# Designing a nanobody against a DUF5753 domain-containing protein

The target is a DUF5753 domain-containing protein from Dactylosporangium.

Target sequence: MRNFYESPELVVTMDHFVILRPAHVQYRLDFLEGVYVLQHPRSGRTRPAQEIRAQYGVHDVRLFHTSDRQTFGQVRRALIRALEWRAHYATSAEA

Starting nanobody, numbered sequentially rather than by an antibody scheme: EVQLVESGGGLVQTGDSLRLSCAASGSIFGASYMAWFRQAPGKQRELVARVNSDGSTNYADFAKVRFTISRDTAKQTVYLQMSSLRPEDTAVYYCAVNIRFFAYWGQGTQVTVSS

Modelled complex:
Amino acid sequence: MRNFYESPELVVTMDHFVILRPAHVQYRLDFLEGVYVLQHPRSGRTRPAQEIRAQYGVHDVRLFHTSDRQTFGQVRRALIRALEWRAHYATSAEA
Amino acid sequence: EVQLVESGGGLVQTGDSLRLSCAASGSIFGASYMAWFRQAPGKQRELVARVNSDGSTNYADFAKVRFTISRDTAKQTVYLQMSSLRPEDTAVYYCAVNIRFFAYWGQGTQVTVSS
């Protein structure tokens, strides 16, 4: 079964969003709510960093951040696909 | 598309009360929560309070006694009643709604509490 995304820092699986660095933290996808992008203020000189954040229980957590727009897009799309796959799988399994 | 517009912010003195409002344009049918967050300069955005689809609420520890979140479902509006305001409550207050997996945000309203 392929992961939706893999890097030394981060893995997105069918069930989890896994941060590997600086410390291993694992978030269950079915407990993530309120996913959003937070863009850092523009300084006018460099491309601002972007964050993927979400609610996990009552906690607002930072799932991922980078100033590399291509990597950010890849991770965001992978998370969206994983969330959508889980929603579809749950619906299909009940039929 | 969902748009959120906050209002009710302003400059007040320590001990004052304020009521923030957030109205949604576009449908928020099926939203799992509406919430207020705040962000002070140089600090991370933090949850103040949320109201869930079942009517239950969650509050940050600093807000439990002094703040009350409520919702008018017919108007697609959420309110934050803030009492006994302190200078440390100075922040931009953001409204959010969660639909499926994603939060949608307003532009924020400034609350400034002078000593």
């Amino acid at each position: 079964m392929r992961n939706f995304y893999e890097s030394p820092e981060l893995v997105v699986t069918m069930d989890h969003f896994v941060i590997l660095r600086p410390a291993h933290v694992q978030y269950r996808l079915d407990f993530l709510e309120g996913v959003y992008v937070l863009q850092h203020p523009r300084s006018g000189r460099t491309r601002p960093a972007q964050e993927i954040r979400a609610q996990y229980g009552v906690h607002d957590v930072r799932l991922f951040h980078t100033s590399d727009r291509q990597t950010f897009g890849q991770v965001r799309r992978a998370l969206i696909r994983a969330l959508e796959w889980r929603a579809h799988y749950a619906t299909s399994a009940e039929a | 598309e969902v748009q959120l517009v906050e209002s009710g912010g302003g400059l007040v003195q320590t001990g004052d009360s304020l009521r923030l409002s957030c109205a949604a344009s576009g449908s928020i049918f099926g939203a799992s929560y509406m919430a207020w967050f705040r962000q002070a300069p140089g600090k991370q955005r933090e949850l103040v309070a949320r109201v869930n689809s079942d009517g239950s609420t969650n509050y940050a520890d600093f807000a439990k006694v002094r703040f009350t979140i409520s919702r008018d479902t017919a108007k697609q509006t959420v309110y934050l009643q803030m009492s006994s305001l302190r200078p440390e409550d100075t922040a931009v207050y953001y409204c959010a709604v969660n639909i499926r997996f994603f939060a949608y945000w307003g532009q924020g309203t400034q609350v400034t509490v002078s000593s």

All structures and effects on binding described here are computed predictions, plausible but not measured.

## Round 1: R50I/N58L

R50I/N58L places two hydrophobic side chains in the binder's CDR2, where R50 forms a salt bridge with target E33 and N58 rests against target V58. Once these substitutions are in the sequence, predicted affinity is lower, so the starting design remains the baseline.

The variant cannot be placed reliably on the target. Loss of the salt bridge is a plausible cause, since isoleucine offers glutamate no charged partner, although N58L may contribute.

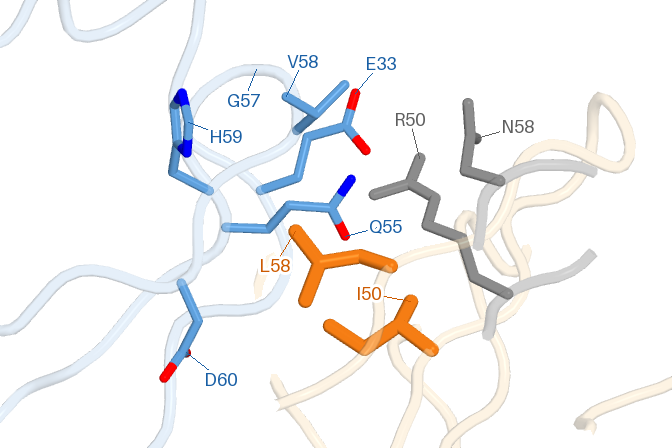
R50I/N58L is shown near target E33, Q55 and V58, with old side chains in gray, new ones in orange and target residues in blue. Only one of the repeated predictions is pictured each time, with dashes for its possible hydrogen bonds; the text counts only contacts that most of the models share.

## Round 2: F101S/A103L

F101S/A103L alters two CDR3 residues whose backbones hydrogen-bond to a target strand, F101 at G34 and V35, and A103 at V35. F101 also meets the target helix at L83, E84 and A87, while A103 lies against target G34 and Y36. Next to the baseline, this variant is predicted to bind much worse.

No dependable binding geometry emerges. Serine probably gives up hydrophobic contact with the helix, and leucine may crowd the strand.

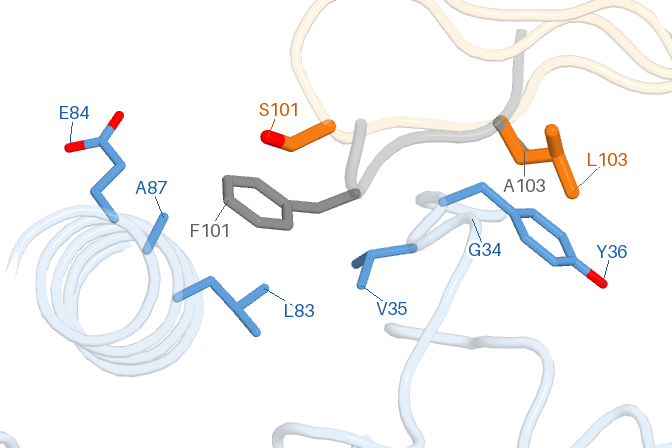
F101S/A103L is shown with target G34 to Y36, L83, E84 and A87.

## Round 3: N98V/F101D/F102I

Binder N98 hydrogen-bonds to the backbone of target G34, F101 spans the strand and helix, and F102 contacts target I80. N98V/F101D/F102I, when compared with the baseline, produces far looser predicted binding.

The modelled complex is too uncertain to reveal new contacts. Valine cannot make a side-chain hydrogen bond, and aspartate would bring a negative charge near target L83 and E84. Either could be costly, as could losing the ring at 102.

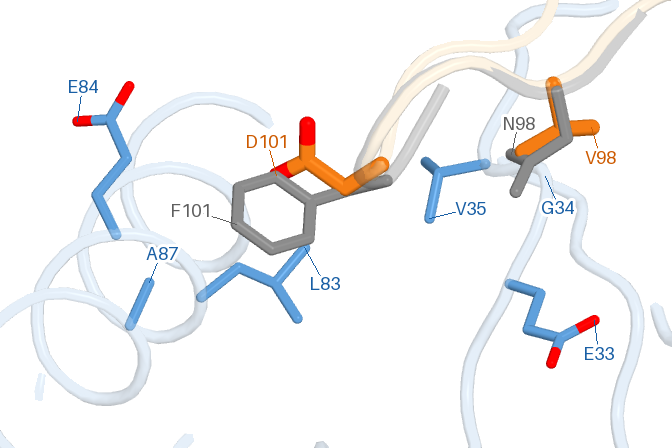
F101D/N98V is laid onto the earlier design's pose, beside target G34, V35, L83 and E84.

## Round 4: Y33F/R50T

Y33F/R50T removes the hydroxyl from binder Y33, a CDR1 residue touching target Q55, and replaces the arginine paired with target E33. With both in the sequence, affinity is expected to fall.

The binder's position becomes uncertain. This variant shares the loss of R50 with round 1, which suggests that the arginine matters, though neither round isolates it.

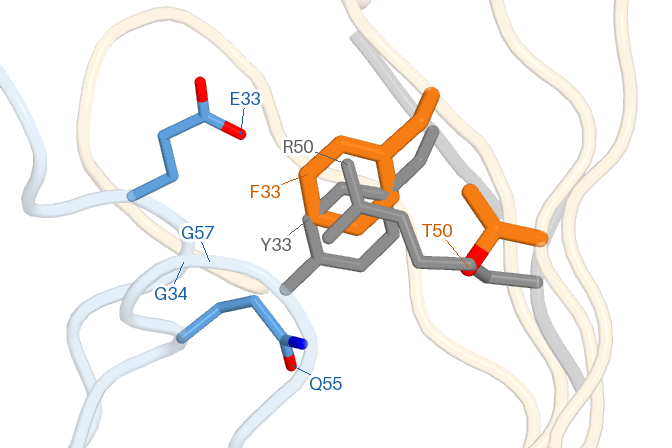
Y33F/R50T is shown with target E33, G34, Q55 and G57.

## Round 5: R50E/R100N/F102L

R50E/R100N/F102L reverses the charge facing target E33, replaces an arginine that grazes target E84, and removes the ring beside target I80. Relative to the baseline, the variant is predicted to bind far worse.

It adopts no clear orientation. A glutamate at binder position 50 would probably repel target E33, and losing two arginines may make the binder a poorer match for this site's acidic residues.

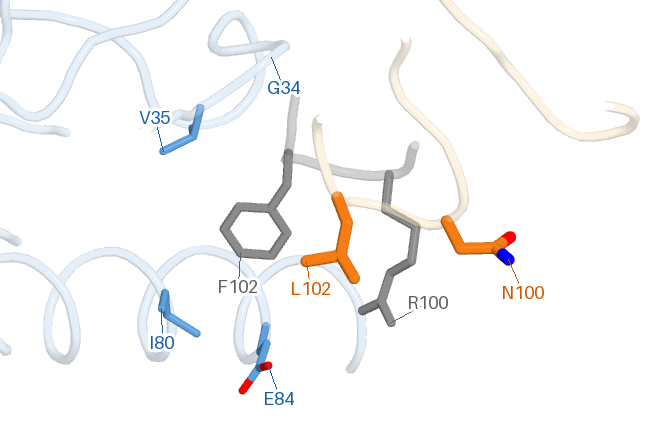
F102L/R100N is overlaid on the earlier design's pose, with target G34, V35, I80 and E84.

## Round 6: Y33K/N52L/F102Y

Binder Y33 lies against target Q55, N52 in CDR2 has no consistent partner, and F102 touches target I80. Compared with the baseline, Y33K/N52L/F102Y produces tighter predicted binding, and all three substitutions enter the new baseline.

Binder K33 now forms a salt bridge with target E33, Y102 keeps the I80 contact, and L52 remains unengaged. The binder also shifts: framework R45 meets target D60, and framework L47 settles against target V58 with a backbone hydrogen bond, while N98 loses its contacts with target G34. The new charge pair and broader framework contact are likely reasons for the gain, but no single substitution can be credited.

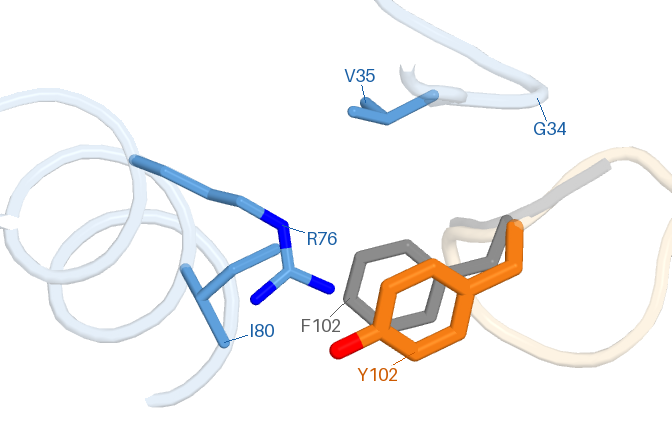
F102Y is shown with target G34, V35, R76 and I80.

## Round 7: F101L/Y102F/A103K

F101L/Y102F/A103K changes three consecutive CDR3 residues. F101 touches target L83, E84 and A87, Y102 touches target I80, and A103 sits against target G34. Once these substitutions are present, computed affinity drops sharply.

The prediction offers no trustworthy interface. Leucine may cover the helix less well than a flat ring, and lysine is probably hard to accommodate where the two backbones pair.

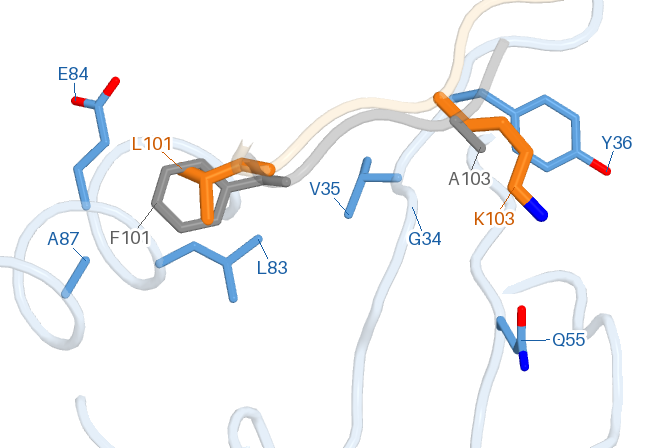
F101L/A103K is shown with target G34, Y36, Q55, L83 and A87.

## Round 8: K33V/Y102W/A103Y

K33V/Y102W/A103Y replaces the lysine paired with target E33 and enlarges the side chains facing target I80 and G34. Beside the baseline, this variant is expected to bind much more weakly.

Its placement is unresolved. Valine cannot preserve the salt bridge, and two larger aromatic residues side by side may hold CDR3 away from the target strand.

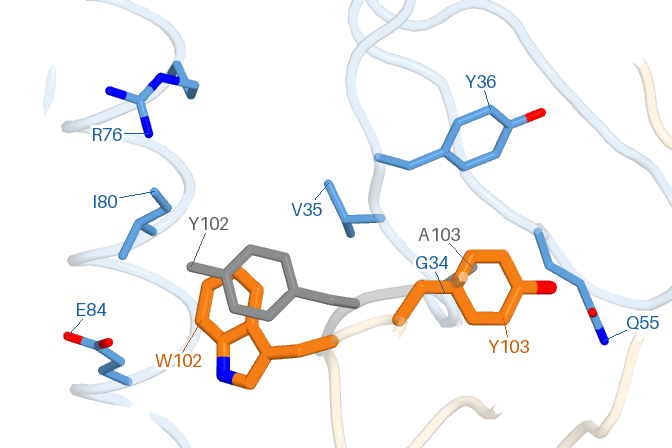
A103Y/Y102W is shown with target G34, Y36, R76 and I80.

## Round 9: K33M/N98Y/A103F

In the baseline, binder K33 pairs with target E33, N98 hydrogen-bonds to target Q55, and A103 adjoins target G34 and V35. K33M/N98Y/A103F produces far looser modelled binding.

New contacts cannot be assigned with confidence. Methionine has roughly the reach of lysine but lacks its charge, and rings at 98 and 103 may need more room than the interface allows.

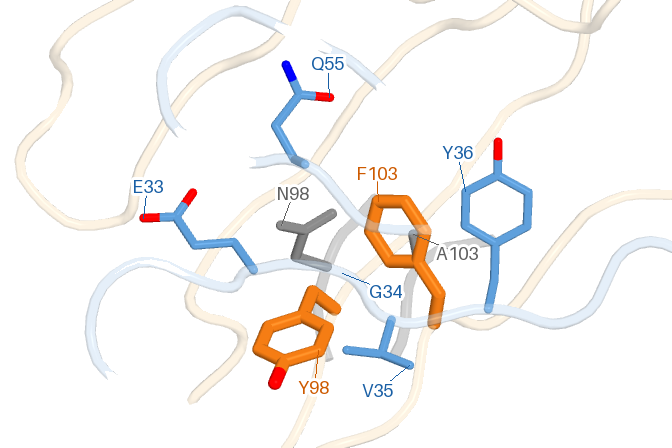
A103F/N98Y is shown with target E33 to Y36 and Q55.

## Round 10: K33Y/N98L

K33Y/N98L restores the starting tyrosine in place of the lysine bridging to target E33, and exchanges the amide bonded to target Q55 for a hydrocarbon. With this pair in place, predicted affinity is much lower.

No well-defined complex results. Leucine is close to asparagine in size and positions 101 to 103 are unchanged, so the lost polar interactions are a reasonable explanation.

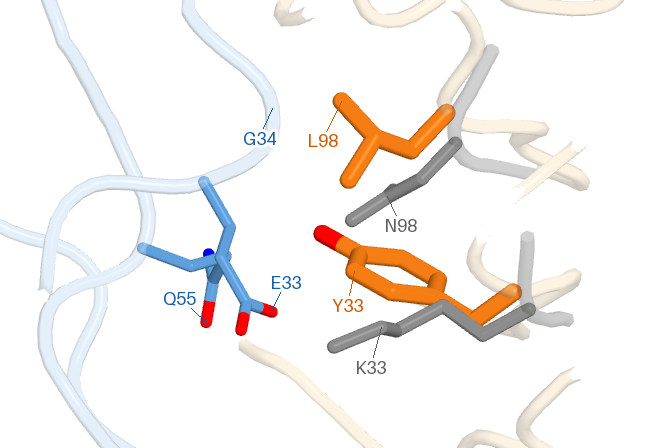
N98L/K33Y is shown with target E33, G34 and Q55.

## Round 11: N98R/F101L/A103D

N98R/F101L/A103D affects the binder's hydrogen bond to target Q55, its ring against the target helix, and its close approach to target G34. Next to the baseline, the variant is predicted to bind far worse.

Its binding mode is uncertain. Charged groups at 98 and 103 would probably have to shed water to enter the interface, and leucine at 101 again offers less surface than phenylalanine.

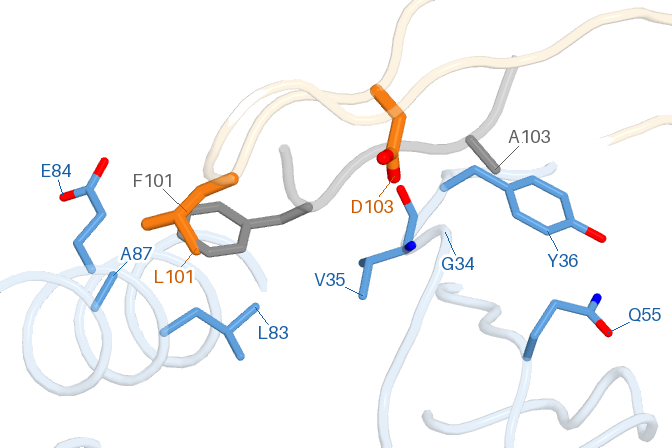
F101L/A103D is shown with target G34, V35, Q55, L83 and E84.

## Round 12: Y102W/A103M

Binder Y102 leans on target I80, while A103 touches target G34 and shares a backbone hydrogen bond with target V35. Y102W/A103M, compared with the baseline, gives looser predicted binding.

W102 still reaches target I80, and M103 contacts target G34 and Q55. However, the binder shifts and loses backbone hydrogen bonds from position 103 to target V35, from F101 to target G34, and from L47 to target V58. The larger side chains appear to fit only at the expense of backbone pairing.

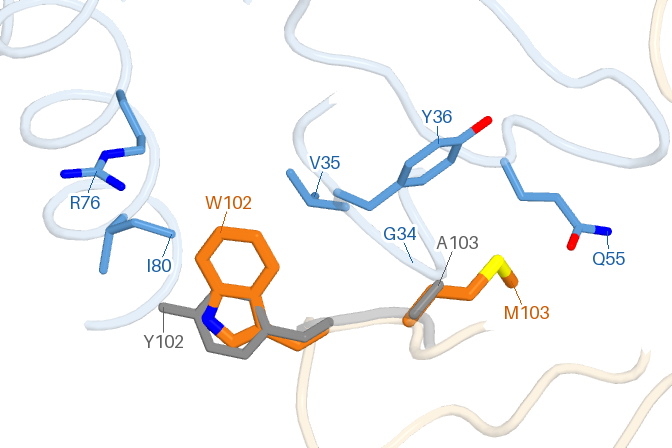
A103M/Y102W is shown with target G34, V35, Q55 and I80.

## Round 13: A31S/R100M

A31S/R100M changes one residue in CDR1 and one in CDR3, neither in persistent contact with the target in the baseline. Once both are in the sequence, predicted affinity is higher, and this variant becomes the baseline.

S31 still has no steady partner, M100 only brushes target E33, and F101 loses its backbone hydrogen bond to target G34 while keeping the one to V35. These contacts do not explain the gain.

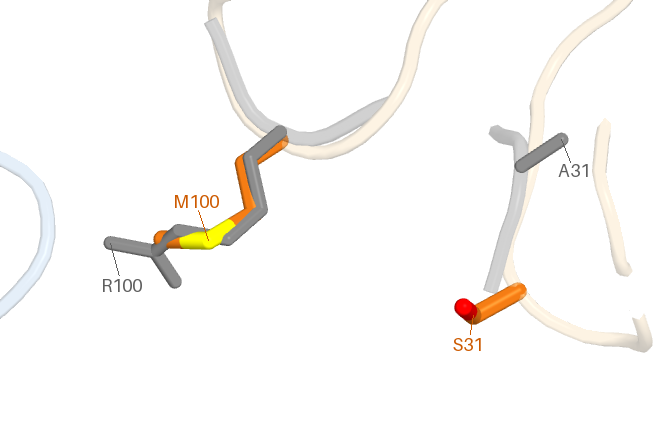
R100M/A31S is shown, with no target residue close enough to be drawn.

## Round 14: K33Y/F101Y

K33Y/F101Y replaces the salt-bridge partner of target E33 and adds a hydroxyl to the ring now nestled among target I80, L83 and E84. Against the baseline, the variant is computed to bind much worse.

It finds no convincing seat on the target. A hydroxyl may be unwelcome on this largely nonpolar patch, but the missing salt bridge could also account for the result.

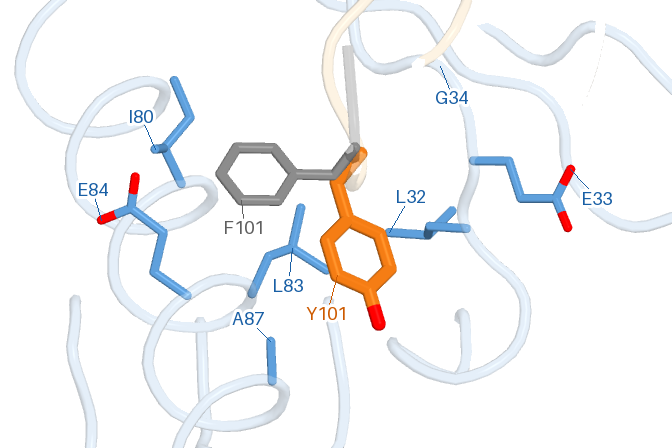
F101Y is shown with target L32, I80, L83, E84 and A87.

## Round 15: N98L/Y102L

Binder N98 hydrogen-bonds to target Q55, and Y102 covers target I80. Putting N98L/Y102L in the binder produces far weaker predicted binding than the baseline shows.

The arrangement of the chains is unreliable even though K33, F101 and A103 are retained. This suggests that the amide at 98, the tyrosine at 102, or both supply something that leucine's hydrophobicity cannot.

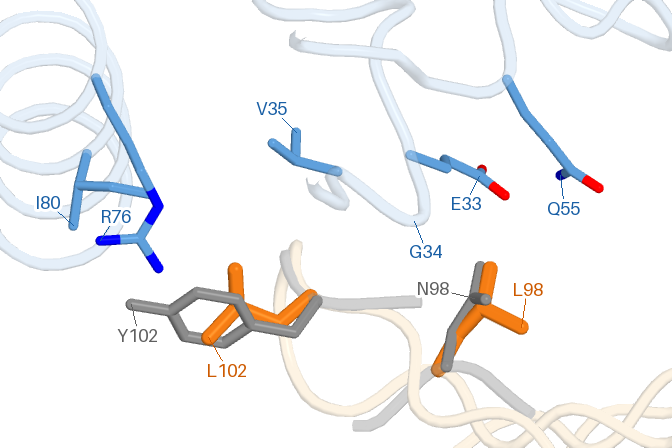
N98L/Y102L is shown with target E33, Q55, R76 and I80.

## Round 16: A96F/F101K

A96F/F101K enlarges a residue at the base of CDR3 that lightly touches target Q55, and puts a charge in place of the ring against target I80, L83 and E84. With these substitutions, affinity is expected to be much lower.

No credible interface is modelled. Although lysine could in principle pair with target E84, it probably suits I80 and L83 poorly, and F96 may add crowding.

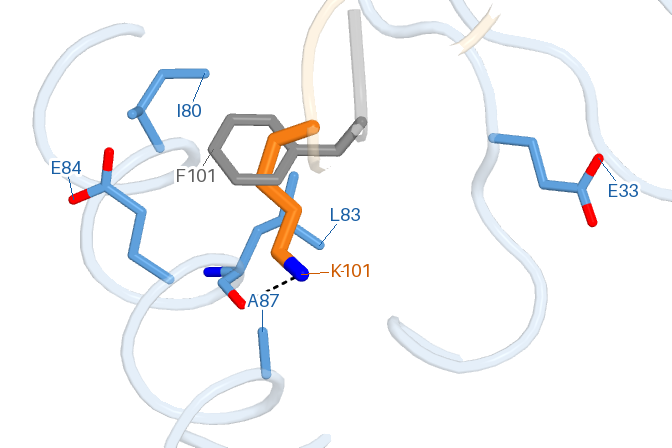
F101K is shown with target I80, L83, E84 and A87.

## Round 17: K33Y/Y102F/A103S

K33Y/Y102F/A103S returns the residues contacting target E33 and I80 to their starting identities and adds a hydroxyl to the alanine beside target G34. Next to the baseline, this variant has far worse predicted binding.

Its contacts remain undetermined. The result is consistent with K33 or Y102 contributing to the gain in round 6, although serine at 103 may carry a cost of its own.

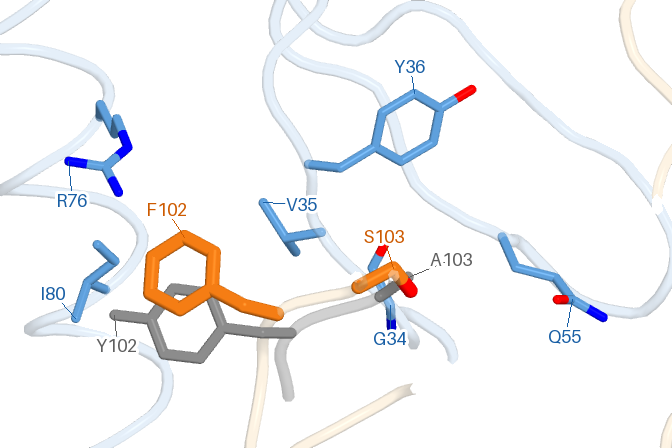
A103S/Y102F is shown with target G34, V35, Y36 and I80.

## Round 18: F29P/N58K

Neither binder F29 in CDR1 nor N58 in CDR2 makes a lasting target contact in the baseline. F29P/N58K, by comparison, produces tighter predicted binding, and both substitutions are carried forward.

P29 and K58 likewise have no regular partners, but framework Q44 gains a hydrogen bond to target H59, and F101 regains contact with target A87. The effect appears indirect. Proline might stiffen CDR1 and lysine might complement the site's negative charges, but the contacts establish neither explanation.

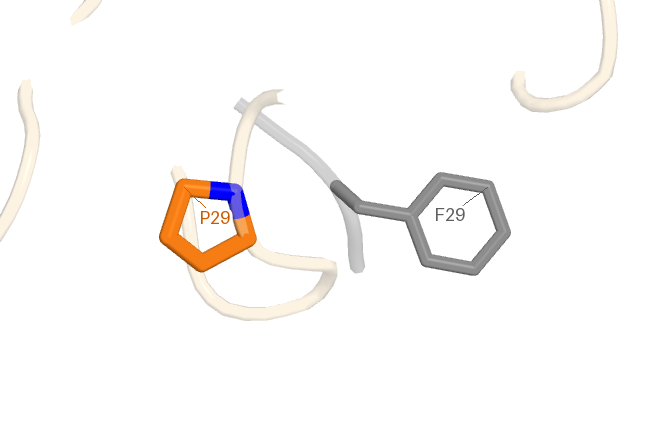
F29P is shown, with no target residue near enough to appear.

## Round 19: Y102P/A103W

Y102P/A103W replaces the ring on target I80 and the alanine that lies along target G34 and V35. Once the pair is in the sequence, predicted affinity is far lower, and the baseline stands.

The binder has no settled position. Proline may distort the backbone between two residues that bond to target V35, while tryptophan is probably too bulky for position 103.

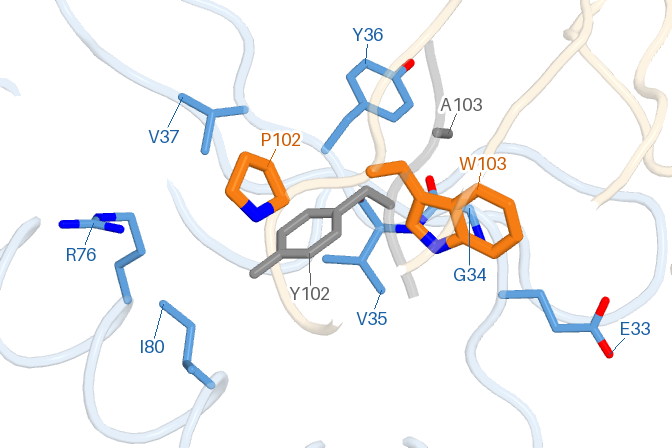
A103W/Y102P is shown with target G34, V35, Y36, R76 and I80.

## The resulting design

The best design is the round 18 variant, which carries F29P/A31S/Y33K/N52L/N58K/R100M/F102Y. It is predicted to bind far better than the starting nanobody, and its interface is modelled with confidence.

Final sequence: EVQLVESGGGLVQTGDSLRLSCAASGSIPGSSKMAWFRQAPGKQRELVARVLSDGSTKYADFAKVRFTISRDTAKQTVYLQMSSLRPEDTAVYYCAVNIMFYAYWGQGTQVTVSS

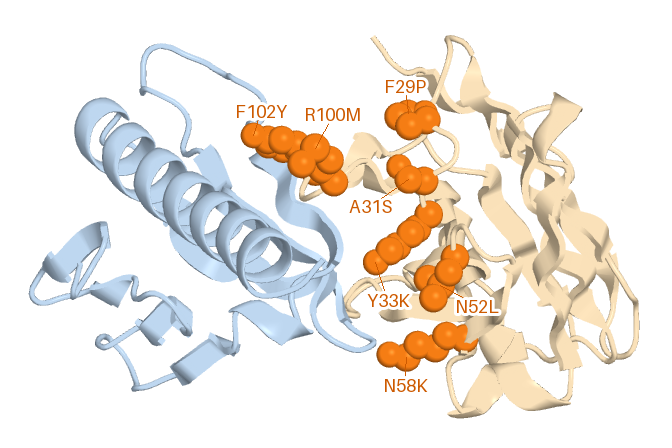
The whole final complex is shown with the target in pale blue, the binder in pale orange, and side chains that differ from the start as orange spheres.

## What the predictions favor

Every round changes several residues, so preferences at single positions are inferences. The predictions favor a CDR3 whose backbone pairs with target V35 through positions 101 and 103 while two aromatic side chains meet the helix. Phenylalanine is preferred at 101, against target L83, E84 and A87. Tyrosine at 102 covers target I80, and a small alanine at 103 fits beside target G34.

Around target E33 and Q55, the predictions favor positive charge and hydrogen bonding. Binder K33 supplies the salt bridge to E33, R50 lies against E33 and hydrogen-bonds to Q55, and the compact amide of N98 bonds to both Q55 and the E33 backbone.

The framework extends the interface. Binder Q44, R45 and L47 hydrogen-bond along target V58 to D60, F37 touches target Q55, and W105 meets target Y36 and Q55, although no round tests alternatives there. Substitutions at binder positions 29, 31, 52, 58 and 100 accompany predicted gains with little or no direct contact, making these the more promising places to vary.

The predictions argue against removing the positive charge at binder position 33 or 50, replacing N98 with a hydrophobic or bulky residue, exchanging F101 even for leucine or tyrosine, giving up the aromatic ring at 102, or enlarging A103.